# Tuning a minibinder against a beta-fructofuranosidase

The target is a beta-fructofuranosidase from Pseudobutyrivibrio sp. 49, possibly just one domain of it: METDGERLFIVGWNGTKVGHADDAEYDWGGNMVTHELIQAKDGSLSPVMVNEVEASMTNSLAVAPEKMTESIKSDDNTLNFAGEEYEVAGFKKLLGSYIVSGKFKNFDENGMFGFAFNLDSENVGKLNIVFNAANKRIEFYNTDNIMAEVPQSYVDYDFGKMDELDVKMVIADGVVSMYVNNDIVFTERMYLSQGLEWGIFSVKSKVSVEDLKVYK

The starting design is a 94-residue minibinder: GYKLKVIIPTKDGDVVKEFSLDKVKDIDNTEVDIDSVDPAEKSITLVFFDDAKNQIVEKIKVPIDDYDEFVKDGVNVDEVKKEGDTLIVKLKKN

Predicted structure:
């Protein structure tokens, strides 16, 4: 835990991989990952995005999917997933650092939805961050077969009965840091989160994504 | 390697800043975009992406003389040209 006298930070090391390939072994390099901690009056600490990181991305982008499952209703920064077998809203690639923010609401108590990266021709991600309500987890899959594989990593988060997930996800230097409800952070090495098509998906799960915004 | 020229339009004419691109190996398969801005250092960072490798290969920090005027409403890449071994990147404010 680090401090500058006025603000609290947690600093971690996110390793680099051989050839900057998501399926390779870790090497001796890495990126420093910093989260700011805010303290409630009861003394509890919550991770939030460092303000300087947010300030480094000033261009608000129009949130317009390039390709979208027909059952998804898109309306003014809102995506409504109907709960069909697999639904995805795909977005064009972003080469640099970016922030995705939005609120997941009206989701099934056992719902399965999240972010997909490196979309194939069927708009299925090769890397996936999954809100898995049935498992009470936020899960990372380094595979497109999220129904048959085990996650590479996860954090416990029992969110199925919550009213919303307020998500802010910063992507920089091949690292994804996702802050949820000012309550939990999920951080993962993901080189393919940049420079390739990405999206928001659901699997047999009703969910709405409201106030969707992208900054770079 | 290659050379980089960054053109920054101002009301008094274009400002040109020059850099080396030491890590770009295949200019024909390299894309460039704005990675981030830094208000404290008054700079922008350009990112160079190799399409064949699906990798970020280089970042270049570009100081902006009149940062607040140029960057305040956003900054984008306007044009990218290759002239011999030089990549020319023209910026524009939004």
């Amino acid at each position: 835990m680090e401090t500058d006298g006025e603000r609290l930070f947690i600093v971690g090391w996110n390793g680099t991989k051989v050839g900057h390939a998501d399926d390779a072994e870790y090497d001796w390099g890495g990126n420093m990952v910093t989260h700011e901690l805010i303290q409630a009056k009861d003394g509890s600490l919550s991770p939030v995005m460092v303000n300087e990181v947010e300030a480094s991305m000033t261009n608000s982008l129009a949130v317009a999917p390039e390709k979208m499952t027909e059952s998804i209703k898109s309306d003014d920064n809102t995506l409504n997933f109907a709960g069909e077998e697999y639904e995805v809203a795909g977005f064009k690639k972003l080469l640099g650092s970016y922030i995705v923010s939005g609120k997941f609401k009206n989701f099934d108590e056992n719902g399965m939805f999240g972010f997909a990266f490196n979309l194939d021709s069927e708009n299925v991600g090769k890397l996936n961050i999954v809100f898995n309500a049935a498992n009470k987890r936020i899960e990372f899959y380094n595979t497109d077969n999220i129904m048959a594989e085990v996650p590479q990593s996860y954090v416990d988060y029992d969110f199925g009965k919550m009213d919303e997930l307020d998500v802010k996800m910063v992507i920089a230097d091949g690292v994804v840091s996702m802050y949820v409800n000012n309550d939990i952070v999920f951080t993962e090495r993901m080189y393919l989160s940049q420079g390739l098509e990405w999206g928001i998906f659901s699997v047999k799960s009703k969910v709405s994504v409201e106030d969707l915004k992208v900054y770079k | 390697g290659y050379k980089l020229k960054v053109i920054i339009p101002t009301k008094d004419g274009d400002v040109v800043k020059e850099f080396s691109l030491d890590k770009v190996k295949d200019i024909d398969n390299t894309e460039v975009d704005i990675d981030s801005v830094d208000p404290a250092e008054k700079s922008i960072t350009l990112v160079f992406f190799d399409d064949a490798k699906n990798q970020i290969v280089e970042k270049i920090k570009v100081p902006i003389d009149d940062y607040d005027e140029f960057v305040k409403d956003g900054v984008n890449v306007d044009e990218v040209k290759k002239e011999g071994d030089t990549l020319i990147v023209k910026l524009k404010k939004n």

The site on the target is mostly loop: Gly19 and His20, a stretch from Lys93 to Ser97, Asp173, and another stretch from Leu192 to Leu196. Ala55 and Ser56 join it from a helix, and Thr58, Asn59 and Lys216 from strands. The binder meets this surface mainly with its own strands.

Nothing here is measured in a lab: the structures and the effect of every change are computed predictions. Each variant is built on, and compared with, the best design so far, which we call the working design.

## 1. E41A + D51N

If we introduce E41A + D51N, should we expect the binder to improve? No, expect a steep decline. In the starting design, the binder's Asp51 forms a salt bridge from a loop to the target's Lys93, while Glu41, in another loop, has no lasting contact. The variant cannot be placed reliably on the target, and this pair alone cannot tell us which change is responsible.

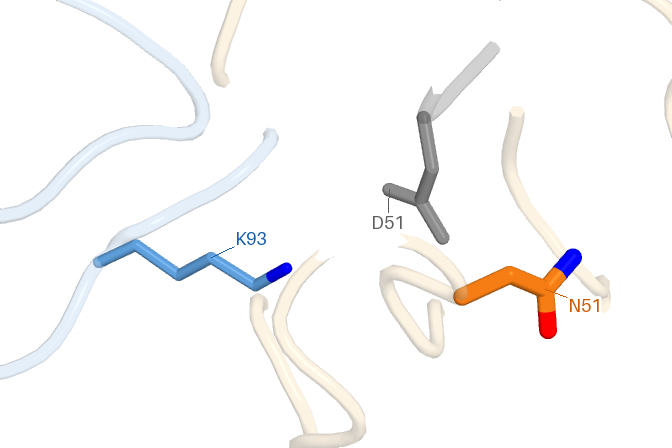
D51N beside the target's Lys93, overlaid on the earlier design's pose, with the old side chain gray, the new one orange and target residues blue. Throughout, dashed lines are the polar contacts of just the one model drawn; the text follows the consensus of the predictions, so the two can differ.

## 2. D51N

Consider D51N alone. Does it raise, lower or preserve binding? It raises predicted binding greatly. The salt bridge to the target's Lys93 becomes a hydrogen bond. The binder's Glu31 already pairs with that lysine, so a neutral amide may keep a polar link without crowding two negative charges together. The previous decline now points to E41A, at least alongside Asn51, although the contacts offer no reason. D51N enters the working design.

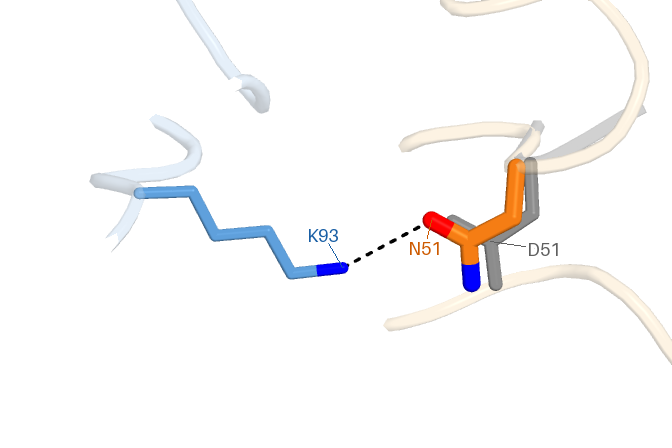
D51N with the target's Lys93.

## 3. V32G

Thinking about V32G for the binder: is it worth it? Probably not; binding is predicted to fall sharply. The binder's Val32 only grazes the target's Leu95, yet glycine here leaves no dependable model of the complex. Valine favors strands and glycine loosens them, so the change may unsettle the third strand, including the neighboring contact residues Glu31 and Asp33.

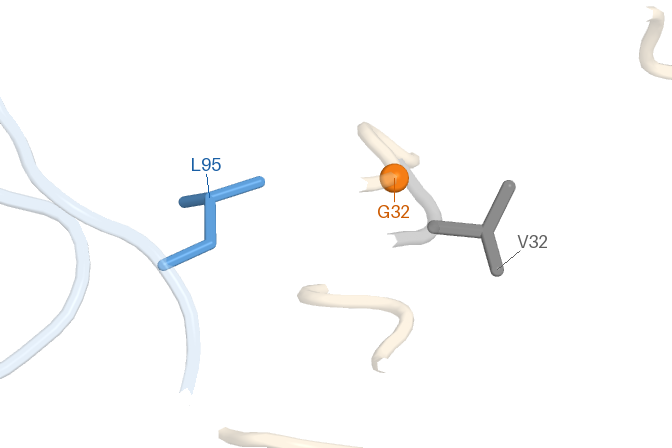
V32G with the target's Leu95.

## 4. S43T + K53I

Should we expect an improvement from S43T + K53I? Yes, a clear one is predicted. Neither binder position, 43 in the fourth strand or 53 in a loop, holds a steady contact before or after. Elsewhere, the binder's Ser36 picks up packing against the target's Ser56. Threonine suits strands, so the benefit may come through the fold, but we cannot credit either change separately. Both are carried forward.

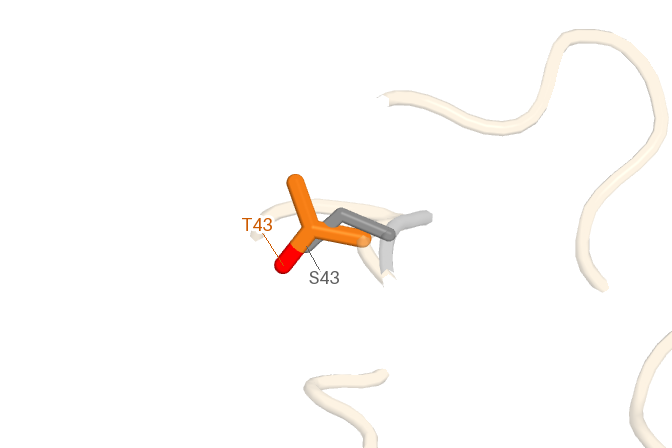
S43T, with no target residue near enough to draw.

## 5. N54M + Q55T

Does N54M + Q55T, in the fifth strand, raise, lower or preserve binding? It lowers predicted binding a great deal. The binder's Met54 rests against the target's Leu196, as Asn54 does. The binder's Gln55, however, hydrogen bonds to the backbone of the target's Gly19, and the shorter threonine loses that link. Lost reach is a plausible cause, though the methionine may contribute.

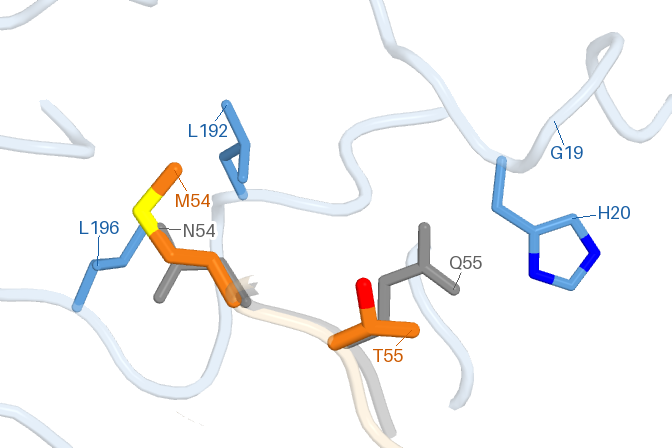
N54M + Q55T with the target's Gly19, His20, Leu192 and Leu196.

## 6. D33N

Is D33N worth making? Probably not; a large drop in binding is predicted. The binder's Asp33 lies against the target's Leu95 and forms a salt bridge with its Lys216. With asparagine, no convincing bound arrangement emerges. The two side chains are almost the same size, which suggests that negative charge is part of what this position needs.

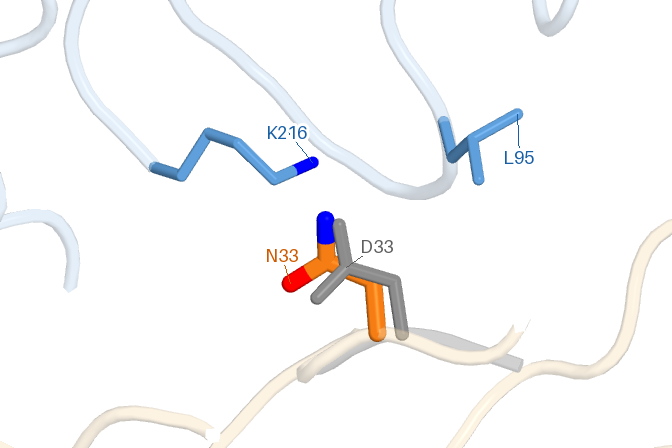
D33N with the target's Leu95 and Lys216.

## 7. N54S

If we introduce N54S, should the binder improve? No, expect no meaningful change. Asn54's packing on the target's Leu196 gives way to a light brush against Leu192 and Leu196. Close packing here seems dispensable, at least with a small polar replacement. The working design keeps asparagine.

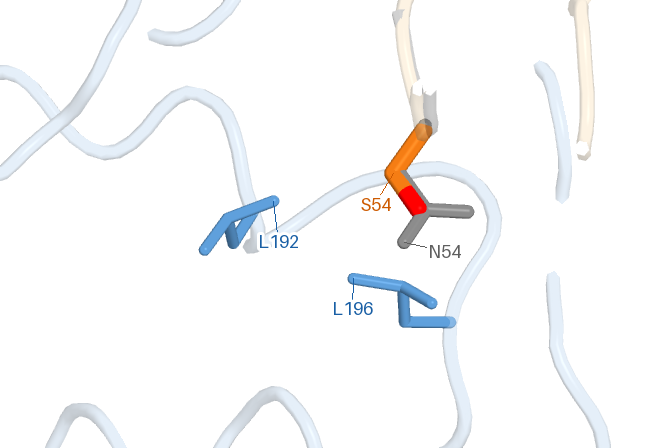
N54S with the target's Leu192 and Leu196.

## 8. E31I + N94D

Consider E31I + N94D. Which way does binding move? Far down, by prediction. The binder's Glu31 forms a salt bridge with the target's Lys93, and its terminal Asn94 hydrogen bonds to the target's Asn59 in the working design. Isoleucine cannot pair with a lysine, and aspartate swaps an amide for a charge. The variant has no reliable placement, and either change could be the cause.

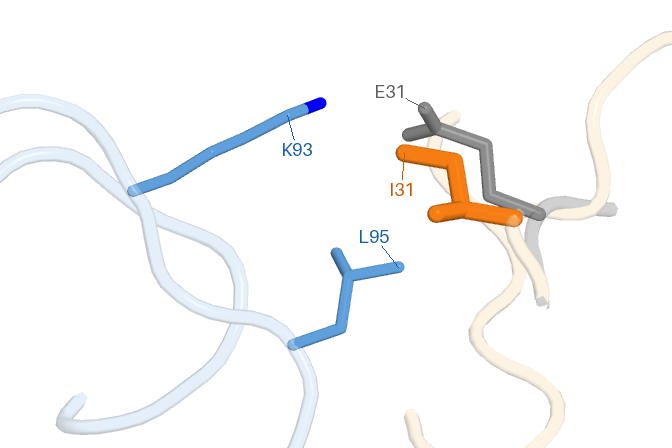
E31I with the target's Lys93 and Leu95, overlaid on the earlier design's pose.

## 9. D33R

What about D33R: is it worth it? Probably not; predicted binding plunges. Aspartate's salt bridge and packing give way to a complex that cannot be modelled with confidence. Arginine would bring a positive charge toward the target's Lys216 and extra bulk beside its Leu95, and both are likely to be unwelcome.

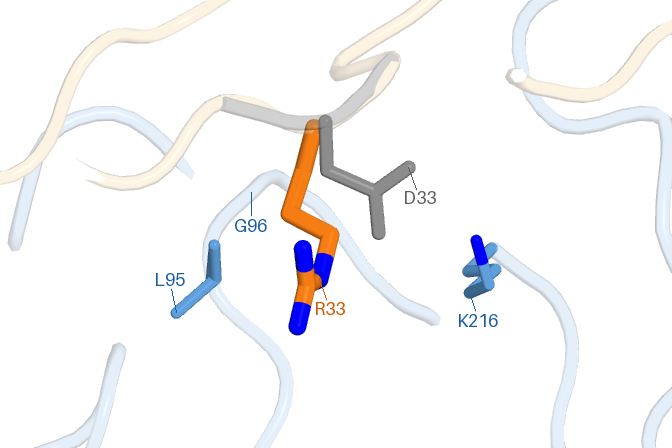
D33R with the target's Leu95, Gly96 and Lys216, overlaid on the earlier design's pose.

## 10. V75Q

Would V75Q, in the sixth strand, improve the binder? No, expect a large decline. The backbone hydrogen bond from binder position 75 to the target's Asn59 survives. Two other contacts disappear: the binder's Val37 against the target's Thr58, and the binder's Asn94 to Asn59. Replacing a compact, hydrophobic side chain with a longer polar one may shift this edge of the interface.

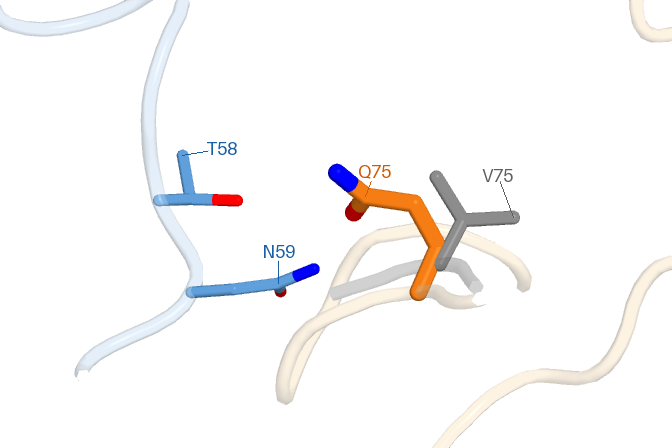
V75Q with the target's Thr58 and Asn59.

## 11. E31F

Does E31F raise, lower or preserve binding? It lowers it sharply in the prediction. A phenyl ring might seem a good neighbor for the target's Leu95, but it cannot reproduce Glu31's salt bridge with the target's Lys93, and no trustworthy complex results. This single change suggests that hydrophobic bulk is a poor substitute for the acid.

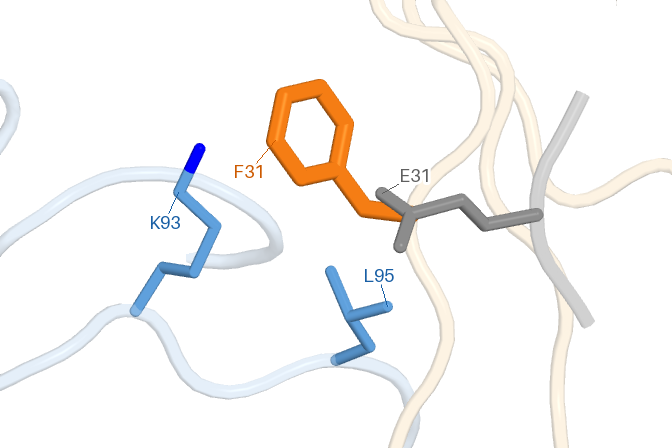
E31F with the target's Lys93 and Leu95.

## 12. D28S

Is D28S worthwhile? Not for binding; essentially no change is expected. This binder loop position makes no persistent contact as either aspartate or serine, so its charge appears to matter little. The working design retains Asp28.

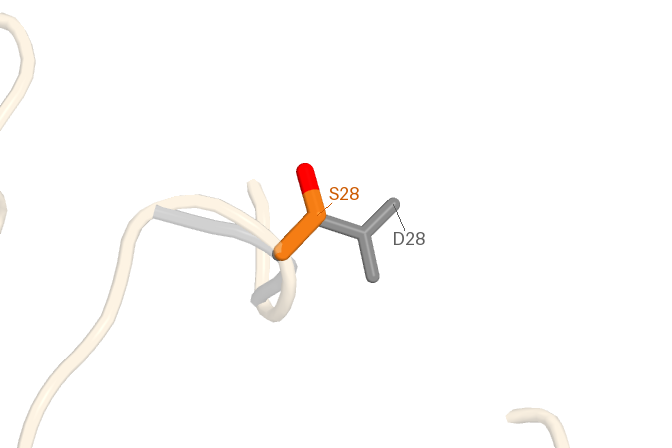
D28S, with no target residue within drawing range.

## 13. I27V + N51P

Should we expect I27V + N51P to help? No, a steep decline is predicted. The binder's Ile27 sits in a loop without steady target contact, while Asn51 hydrogen bonds to the target's Lys93. With both replaced, the binder's position becomes uncertain. Proline lacks the amide side chain and constrains the backbone, making it the likelier cause, but the valine is not tested alone.

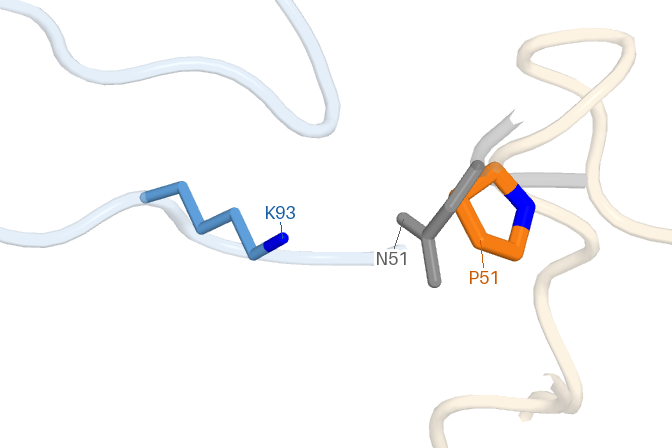
N51P with the target's Lys93.

## 14. V37L + E83D

Consider V37L + E83D. Is binding raised, lowered or preserved? It is predicted to be much lower. The binder's Val37 shares a backbone hydrogen bond with the target's Ser56 and packs on Ser56 and Thr58. Leucine keeps only the Ser56 packing. The binder's Ser36 and Asn94 lose their contacts too, although the backbone of its Ile34 gains a hydrogen bond to the target's Lys216.

Binder position 83 has no steady contact either way. The larger leucine may be pushing the strand out of line, but a role for E83D remains possible.

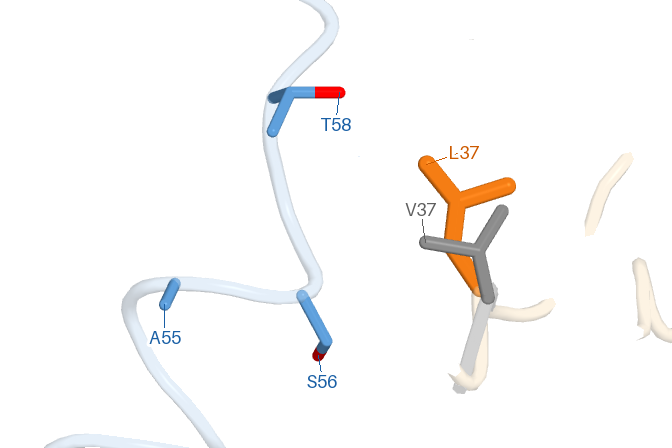
V37L with the target's Ala55, Ser56 and Thr58.

## 15. D33E

Thinking about D33E: is it worth a try? Probably not; binding is predicted to fall a long way. Glutamate keeps the charge and adds just one methylene, yet no reliable complex forms in the model. Together with D33N and D33R, this suggests that lying against the target's Leu95 while pairing with its Lys216 takes both aspartate's charge and its short reach.

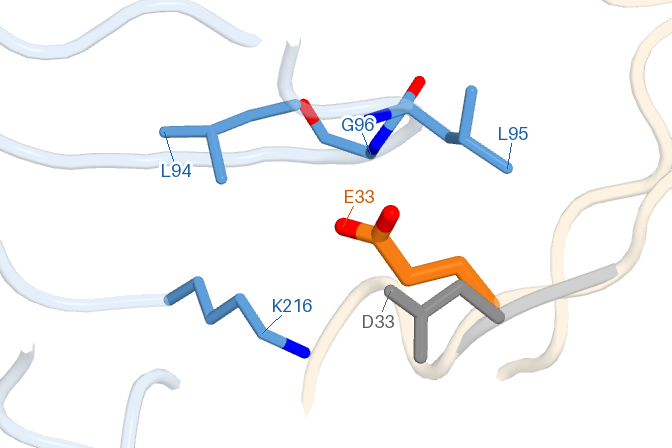
D33E with the target's Leu94, Leu95, Gly96 and Lys216, overlaid on the earlier design's pose.

## 16. K59M + V71Q

If we introduce K59M + V71Q, should the binder improve? No, expect a large decline. The binder's Lys59 forms a salt bridge with the target's Asp173, and its helical Val71 just brushes the target's Thr58. The variant has no dependable bound position. Methionine cannot make the salt bridge, while glutamine might disturb the helix's packing; the two effects cannot be separated.

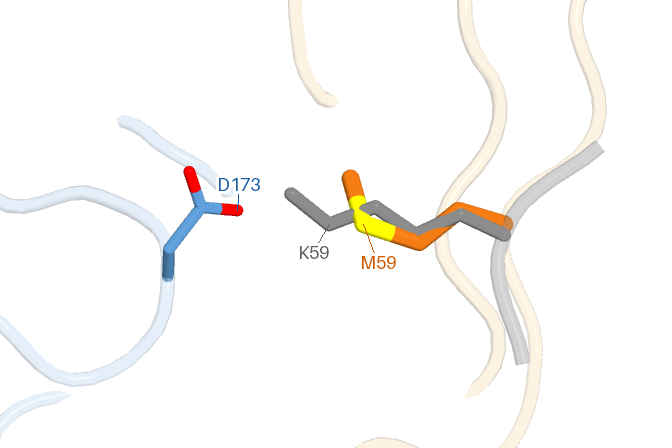
K59M with the target's Asp173.

## 17. E31S + K59D

Does E31S + K59D raise, lower or preserve binding? It lowers predicted binding severely. Serine removes the charge that pairs with the target's Lys93, and aspartate would face the target's Asp173 with a like charge. The complex can no longer be modelled reliably. Losing either salt bridge might be enough, but this variant gives up both.

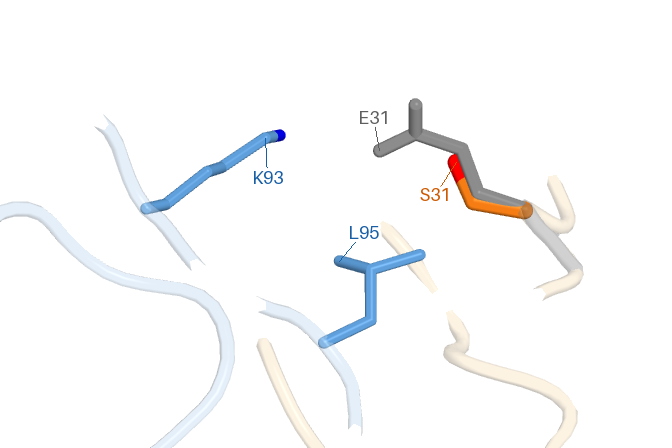
E31S with the target's Lys93 and Leu95, overlaid on the earlier design's pose.

## What the target asks of a binder

The best design overall carries S43T + D51N + K53I: GYKLKVIIPTKDGDVVKEFSLDKVKDIDNTEVDIDSVDPAEKTITLVFFDNAINQIVEKIKVPIDDYDEFVKDGVNVDEVKKEGDTLIVKLKKN

It is predicted to bind far better than the starting design, with a confidently modelled interface.

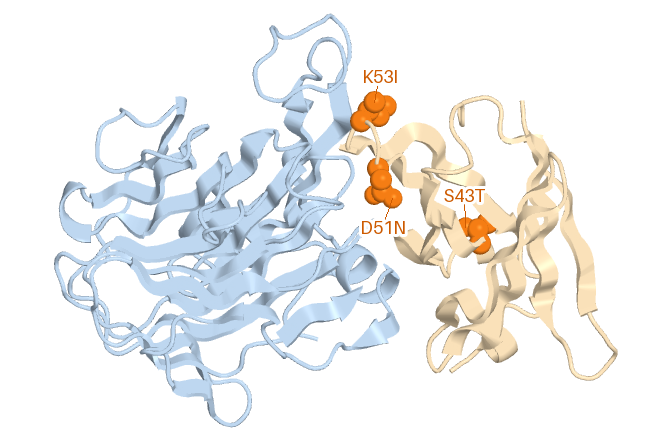
The final complex, with the target pale blue, the binder pale orange and the side chains that differ from the start as orange spheres.

The predictions favor a precise pattern of charges. On the binder, that means a short acid, Asp33, for the target's Lys216, and Glu31 with a neutral Asn51 for the target's Lys93. They also favor keeping the binder's Lys59 opposite the target's Asp173, though it is only changed in pairs.

Around those charges, the binder's Val47 and Phe49 cover the target's Leu95, and its Phe49 and Ile56 pack on the target's Gln194. The binder's Asp35 hydrogen bonds to the target's Ser97. These contacts persist in the final model but are never tested directly.

The predictions also favor compact valines at binder positions 32, 37 and 75, and a glutamine at 55 that reaches the target's Gly19 backbone, with the evidence for 37 and 55 coming from paired changes. Serine is tolerated at binder positions 28 and 54. The changes to avoid are those that alter Asp33, make position 31 hydrophobic or put glycine at 32. Even a residue with no steady contact deserves care, as the predicted cost of E41A alongside D51N shows.